# Reading the interface of a minibinder for a CENP-V/GFA domain protein

The target is a CENP-V/GFA domain-containing protein from Alphaproteobacteria: MKLPLRGGCQCGAVRYEISENPLTLYCCHCTTCQQQSSSAFGLSMLVPRDGFKYLKGAVAAFEIPTESKSKKLGYFCGDCGTRIANDTAGRPALSLKAGTLDDRAKLKPVGHIWVKSAQDWMIFHEGALIYEGPPDDGYFALMQRYADQEYAS

The starting design is a minibinder of 91 residues: GPEEQEKSFEELKKIIMAKFADSHDMTPEQFMETIKELKELVAELHKKGLLSEDQAAKGLSFLKRQIHFFRFYNVFVHGDTGLDGIKKLLN

The two are predicted to dock like this:
């Protein structure tokens, strides 16, 4: 995808720009992501913090319960409710809700995590990376698969 | 010429992929040395006309991606927040 990427909420009050290449794009099928996205899964794009900025507006936030010691925040537009991102303290990247990108039609996730709770009608593309729960390799394969697709001309 | 530049860029991509195939096993010091060595290689190839300006920029972009991977992986897996030296490579 050609940088910069841009997106925002449904009502236009929150706008963002991404100036660094995303690390990966994947679907999370955990029940929290299903609830937070009001969908079968959350479409998550890992974006370096150094390459993410708001062009317009500010997000509202709520705390996402987690078993980890790191605080996790859910960002949304306070005016229209659109979920923008999840942000785990201490991580150098945030998890963007990729459905908010302006140029979203050709997004292709490289894998699926938490498939143990995926809705039973789901069909996964052949060759996709599949994890029953959280990625036990620290997202390494998801990141390298995404990068390899861009290295291939 | 463009044919030589295309061959050089394809080889550069292969070198980057090979060097970072197991970057999750590198120490921060090993990673920093590898990044600096490859930045120098990109600059040298560009100076010699073996990469176009666009190809050199893409090569540096591939290295920046690997820096972000290393930072994210080590924070996620090891809880390591003391990678300030690695962050400086993004300059």
């Amino acid at each position: 995808m050609k940088l910069p990427l841009r997106g925002g909420c449904q009502c236009g009050a929150v706008r963002y720009e991404i100036s660094e290449n995303p690390l990966t794009l994947y679907c999370c099928h955990c029940t929290t992501c299903q609830q937070q996205s009001s969908s079968a899964f959350g479409l998550s794009m890992l974006v370096p913090r150094d390459g993410f900025k708001y062009l317009k507006g500010a997000v509202a936030a709520f705390e996402i319960p987690t078993e980890s010691k790191s605080k996790k925040l859910g960002y949304f537009c306070g005016d229209c409710g659109t979920r923008i991102a999840n942000d785990t303290a201490g991580r150098p990247a945030l998890s963007l809700k990729a459905g908010t990108l302006d140029d979203r039609a050709k997004l292709k996730p490289v894998g699926h995590i938490w498939v143990k709770s995926a809705q039973d009608w789901m069909i996964f593309h052949e060759g996709a990376l599949i994890y029953e729960g959280p990625p036990d390799d620290g997202y390494f394969a998801l990141m390298q698969r995404y990068a390899d697709q861009e290295y291939a001309s | 010429g463009p044919e030589e530049q295309e061959k050089s860029f394809e080889e550069l991509k292969k070198i980057i992929m090979a060097k970072f195939a197991d970057s999750h096993d590198m120490t921060p010091e090993q990673f920093m040395e590898t990044i600096k060595e490859l930045k120098e290689l990109v600059a040298e190839l560009h100076k010699k006309g073996l990469l176009s300006e666009d190809q050199a920029a893409k090569g540096l972009s591939f290295l920046k991606r690997q820096i972000h991977f290393f930072r994210f992986y080590n924070v996620f897996v090891h809880g390591d927040t003391g990678l300030d030296g690695i962050k400086k490579l993004l300059n």

The site on the target has a largely hydrophobic centre that includes Leu23, Leu46, Pro92, Phe140 and Met143. Around it lie the charged Glu20, Asp50 and Arg91, and a helical stretch carrying Gln144, Asp148, Glu150 and Tyr151. The binder lays helix 3 across this surface, while its helix 1 reaches target Gln144 and Tyr151.

All structures and effects here come from a model's assessment of the interface, computed rather than measured. Each step mutates the running best, initially the starting design, and is compared with it.

## 1. K87M

What does K87M, in binder helix 4, do to the interaction?

Prediction: The modelled interaction is essentially unchanged, and the mutation is not kept. Lysine and methionine alike only graze target Asp50, so the positive charge probably contributes little from this distance.

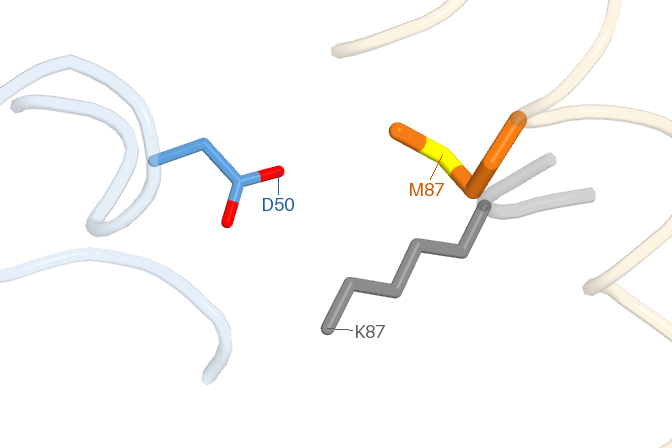
K87M beside target Asp50, with the old side chain in gray, the new one in orange and the target in blue. Only one of the repeated predictions is pictured each time, with dashes for its possible hydrogen bonds; only those that persist from model to model count as bonds in the text.

## 2. M17F

How does an aromatic ring fare in helix 1, with M17F?

Prediction: The modelled interaction gets weaker, so Met17 stays. Methionine rests against target Tyr151, whereas phenylalanine meets target Asp148 instead, and binder Gln66 loses its hydrogen bond to target Gln144. The rigid ring may fit this space less well than a flexible chain.

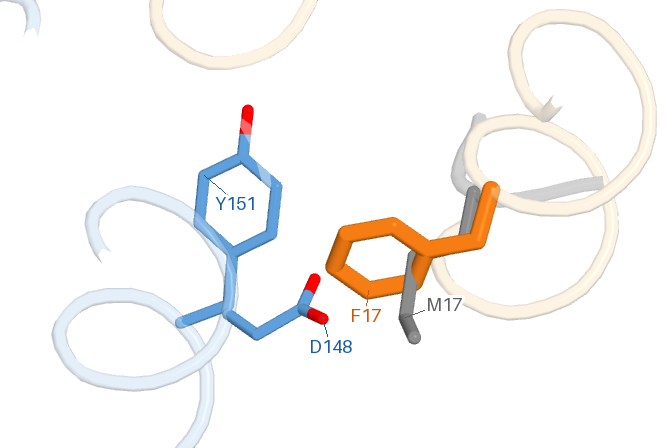
M17F with target Asp148 and Tyr151.

## 3. V75W

What happens when V75W puts a much larger side chain on helix 3?

Prediction: The predicted effect is neutral, and Val75 remains. Tryptophan keeps valine's contacts with target Arg91 and Pro92, reaches Thr88 and Gly90, and hydrogen-bonds to the Gly90 backbone. Elsewhere contacts both form and break, the losses including the bond from binder Gln66 to target Gln144, so the changes may cancel.

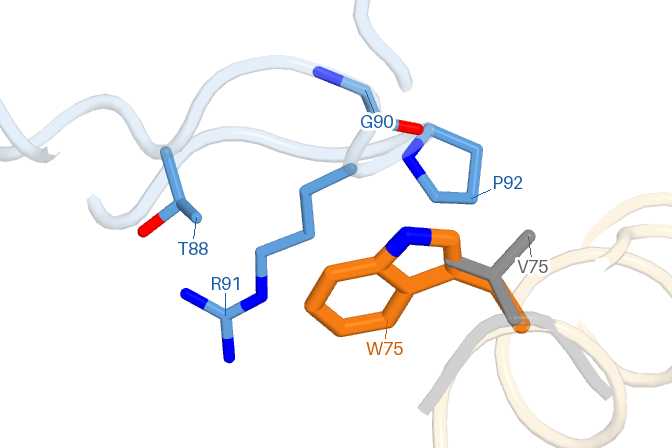
V75W with target Thr88, Gly90, Arg91 and Pro92.

## 4. Y73F

Y73F removes a hydroxyl group from helix 3. What follows?

Prediction: The mutation is predicted to impair binding and is set aside. Tyr73 lies against target Gly138 and Phe140, while phenylalanine retains only Gly138. The hydroxyl shows no hydrogen bond to the target, but it may help seat the ring.

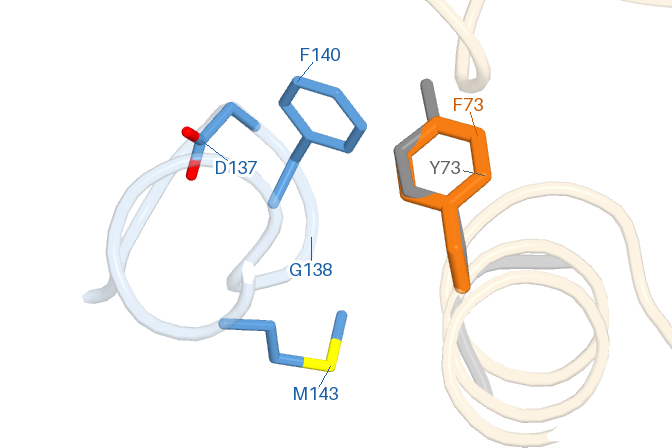
Y73F with target Asp137, Gly138, Phe140 and Met143.

## 5. F20L

What comes of trading a ring for a branched chain in helix 1, with F20L?

Prediction: The predicted effect is negative, and Phe20 stays. Its backbone hydrogen-bonds to target Gln144, whereas leucine makes no lasting contact with the target. Binder Lys13 also loses its bond to the backbone of target Tyr151. Since leucine has the same backbone atoms, the ring presumably acts indirectly, perhaps by positioning helix 1.

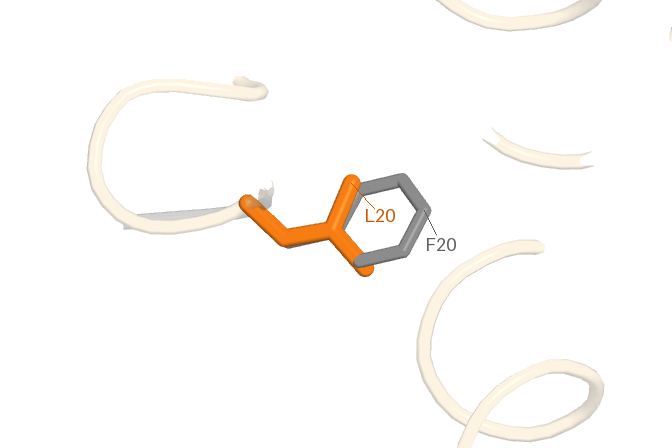
F20L, with no target residue near enough to be drawn.

## 6. H68N

How does helix 3 respond to the smaller polar side chain of H68N?

Prediction: Predicted binding holds level, and the running best keeps His68. Histidine touches target Leu23 and Pro48. Asparagine keeps Pro48 but exchanges Leu23 for a hydrogen bond to target Glu20, apparently an even trade.

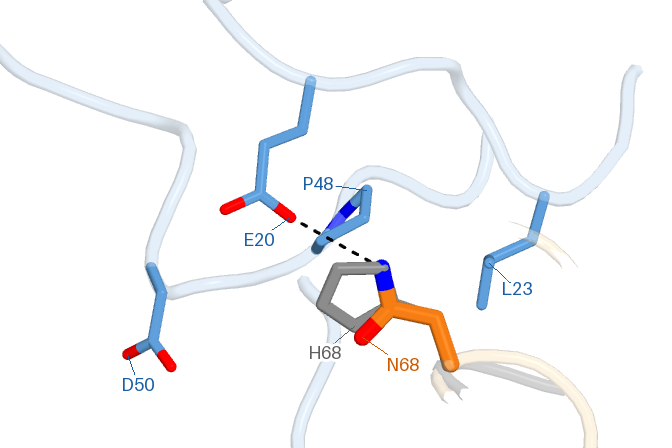
H68N with target Glu20, Leu23, Pro48 and Asp50.

## 7. H68I+F72V

What if two rings on helix 3 become branched aliphatic chains, in H68I+F72V?

Prediction: The modelled interaction gets much weaker, and neither mutation is kept. Beforehand, His68 touches target Leu23 and Pro48, and Phe72 nestles among target Leu23, Leu46, Pro92, Ala93, Tyr139 and Met143. Afterwards the binder cannot be placed reliably, so its new contacts are unknown. Valine plausibly leaves that hydrophobic pocket underfilled, but this step cannot separate the two mutations.

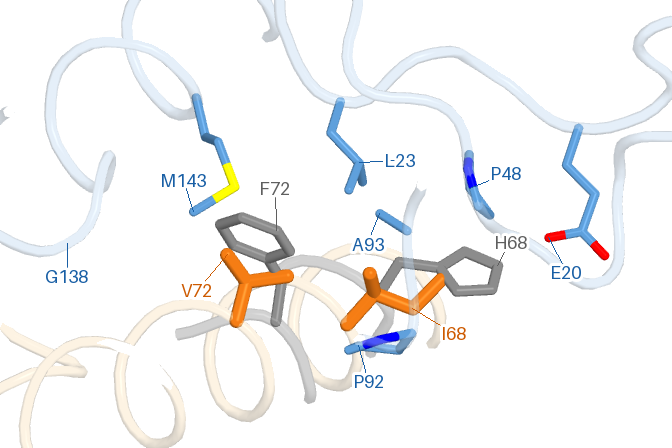
H68I+F72V with target Glu20, Leu23, Pro48, Pro92, Ala93, Gly138 and Met143.

## 8. F62Y

F62Y adds a hydroxyl group to a ring on helix 3. What does that do?

Prediction: The mutation is predicted to improve binding and enters the running best. Phenylalanine touches only target Tyr151. Tyrosine keeps that contact, adds target Ala147 and Asp148, and hydrogen-bonds to Asp148. A hydroxyl is a good partner for a carboxylate, which likely explains the gain.

Nearby, binder Phe9 now meets target Tyr151, binder Met17 meets target Asp148, and binder Lys13 shifts its hydrogen bond along the target backbone from Tyr151 to Ala152.

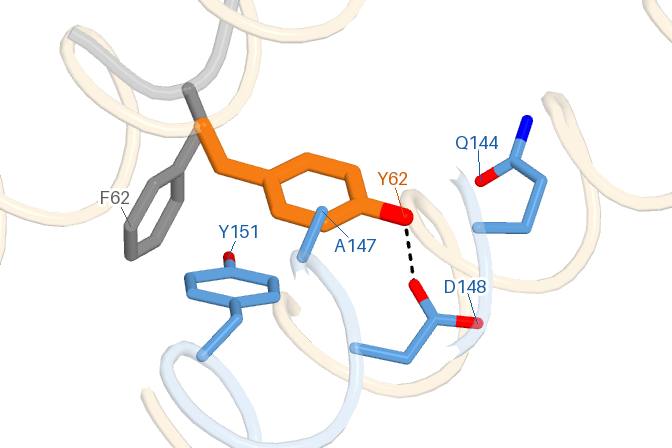
F62Y with target Gln144, Ala147, Asp148 and Tyr151.

## 9. H24L+Y62W

Where does H24L+Y62W lead, with leucine in a binder loop and a larger ring on helix 3?

Prediction: The predicted effect is negative, so His24 and Tyr62 stay. Leucine preserves histidine's contact with target Phe140, but tryptophan holds only target Tyr151, giving up Ala147 and the hydrogen bond to Asp148. Binder Phe9 loses its contact with target Tyr151, and binder Lys13 and Phe20 lose hydrogen bonds. The missing hydroxyl is a plausible cause, although H24L may contribute.

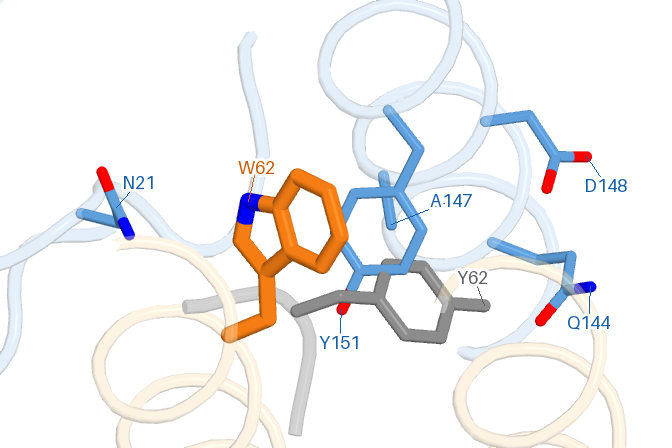
Y62W with target Asn21, Gln144, Ala147, Asp148 and Tyr151.

## 10. Y73I

How does an aliphatic side chain compare with tyrosine on helix 3, in Y73I?

Prediction: The modelled interaction weakens, and Tyr73 is retained. Isoleucine keeps target Phe140 and gains Met143 but leaves Gly138, while binder Arg65 loses its bond to the backbone of target Pro22. Of the residues tried here, only tyrosine spans both Gly138 and Phe140, which may be its advantage.

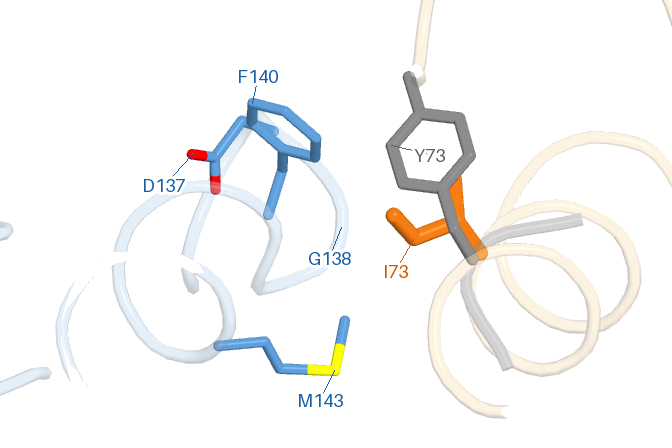
Y73I with target Asp137, Gly138, Phe140 and Met143.

## 11. F72L

What is the effect of F72L, which swaps one hydrophobic residue for another on helix 3?

Prediction: It is predicted to impair binding severely, and Phe72 stays. Leucine touches only target Arg91 and Pro92, abandoning Leu23, Leu46, Ala93, Tyr139 and Met143. Binder Phe9 and Lys13 also come away from target Tyr151. Hydrophobicity alone seems insufficient: the pocket appears to need the ring's size and shape, consistent with step 7.

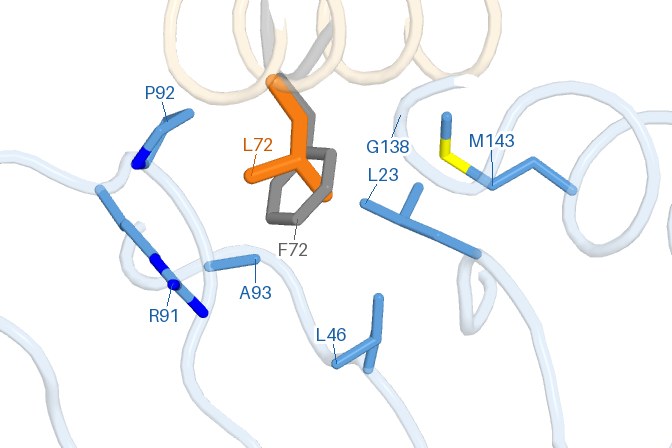
F72L with target Leu23, Leu46, Arg91, Pro92, Ala93, Gly138 and Met143.

## 12. R65M

What happens when R65M removes a positive charge from helix 3?

Prediction: Modelled binding is about the same, and Arg65 remains. Arginine forms a salt bridge with target Glu150 and hydrogen bonds to Asn21 and the Pro22 backbone. Methionine forms none of these but lies along target Asn21, Tyr146, Ala147 and Glu150. Its packing may compensate, since polar bonds must repay the cost of displacing water. Binder Lys58 also gains a bond to the backbone of target Ser153.

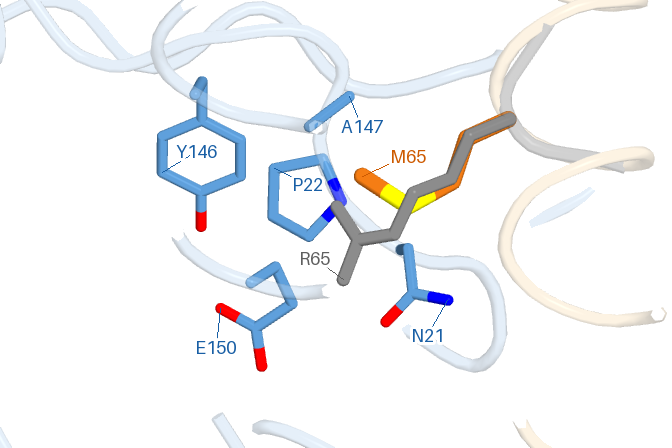
R65M with target Asn21, Pro22, Tyr146, Ala147 and Glu150.

## 13. F69I

F69I replaces a ring on helix 3 with a smaller, branched chain. How does it fare?

Prediction: The modelled interaction gets much stronger, and F69I joins F62Y in the running best. Phenylalanine contacts target Leu23, Met143, Gln144 and Ala147, whereas isoleucine settles against Phe140 and Met143. A compact side chain may fit more comfortably against these nonpolar residues of the target helix, though the contacts alone do not explain so large a gain.

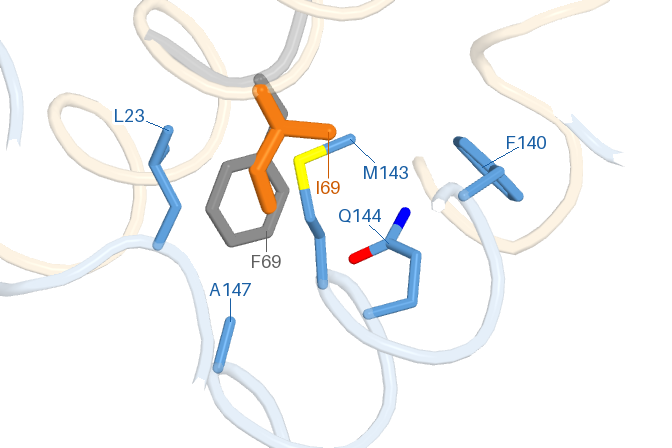
F69I with target Leu23, Phe140, Met143, Gln144 and Ala147.

## 14. I16Q+K64R

What results from I16Q+K64R, with an amide on helix 1 and a different basic group on helix 3?

Prediction: The predicted effect is positive, and both mutations are carried forward. Gln16 touches target Tyr151, as isoleucine does, and adds a hydrogen bond to it. Arg64 preserves lysine's salt bridge with target Glu20 and also lies against that residue, while binder His68 gains a hydrogen bond to it.

Binder Lys13 loses its bond to target Ala152, and binder Met17 leaves target Tyr151. The added polar contacts may outweigh these losses, but neither mutation can be credited alone.

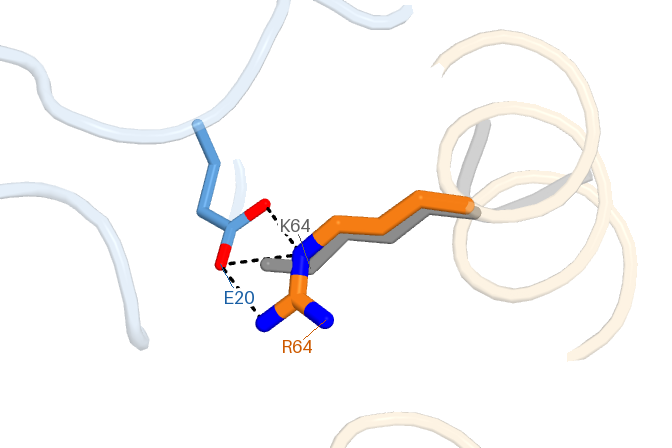
K64R with target Glu20.

## 15. F76V

What does shrinking a side chain on helix 3 do in the case of F76V?

Prediction: Predicted binding hardly moves, and the running best keeps Phe76. The ring covers target Arg91, Gly138 and Tyr139, while valine reaches only Arg91, which binder Phe72 now touches too. The lost contacts seem either minor or offset.

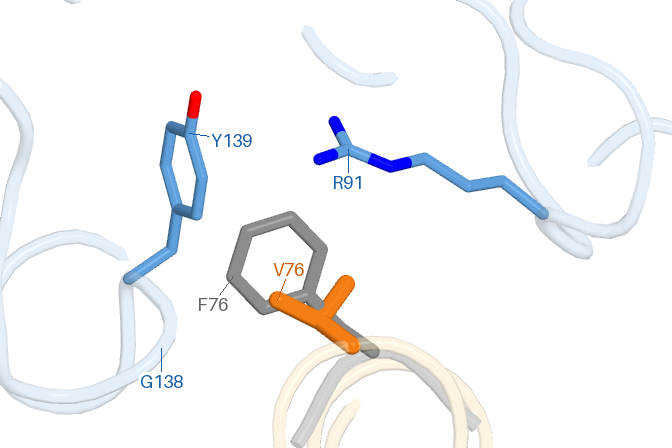
F76V with target Arg91, Gly138 and Tyr139.

## What this target wants from a binder

The best design overall carries I16Q+F62Y+K64R+F69I and is predicted to bind far better than the start, with a confidently modelled interface.

Its sequence is: GPEEQEKSFEELKKIQMAKFADSHDMTPEQFMETIKELKELVAELHKKGLLSEDQAAKGLSYLRRQIHIFRFYNVFVHGDTGLDGIKKLLN

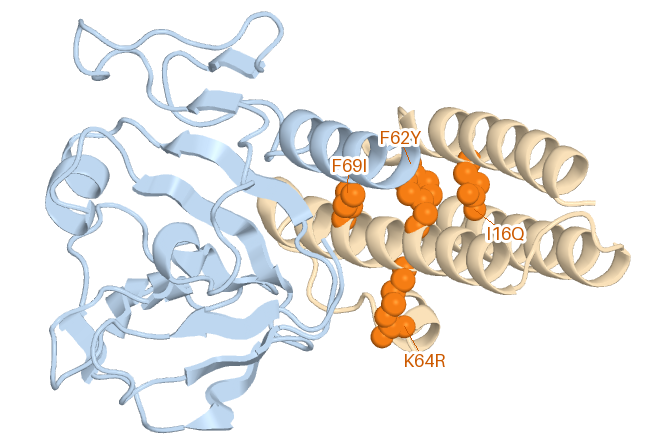
The final complex, with the target in pale blue, the binder in pale orange and side chains that differ from the start as orange spheres.

At the hydrophobic centre, the predictions favor a shape matched to each binder position: phenylalanine at 72 for the pocket around target Leu23, Leu46 and Tyr139, compact isoleucine at 69 against target Phe140 and Met143, and tyrosine at 73 across target Gly138 and Phe140.

Around that centre, they favor tyrosine at 62, bonded to target Asp148, and the pairing of Gln16 and Arg64, facing target Tyr151 and Glu20 respectively. They also favor keeping Met17 and Phe20 in helix 1. Binder positions 65, 68, 75, 76 and 87 tolerate the single mutations tried, without clear gain.

The predictions argue most strongly against a smaller aliphatic residue at 72 or a return to phenylalanine at 69. They also disfavor phenylalanine at 17, leucine at 20, phenylalanine or isoleucine at 73, and the combination H24L+Y62W.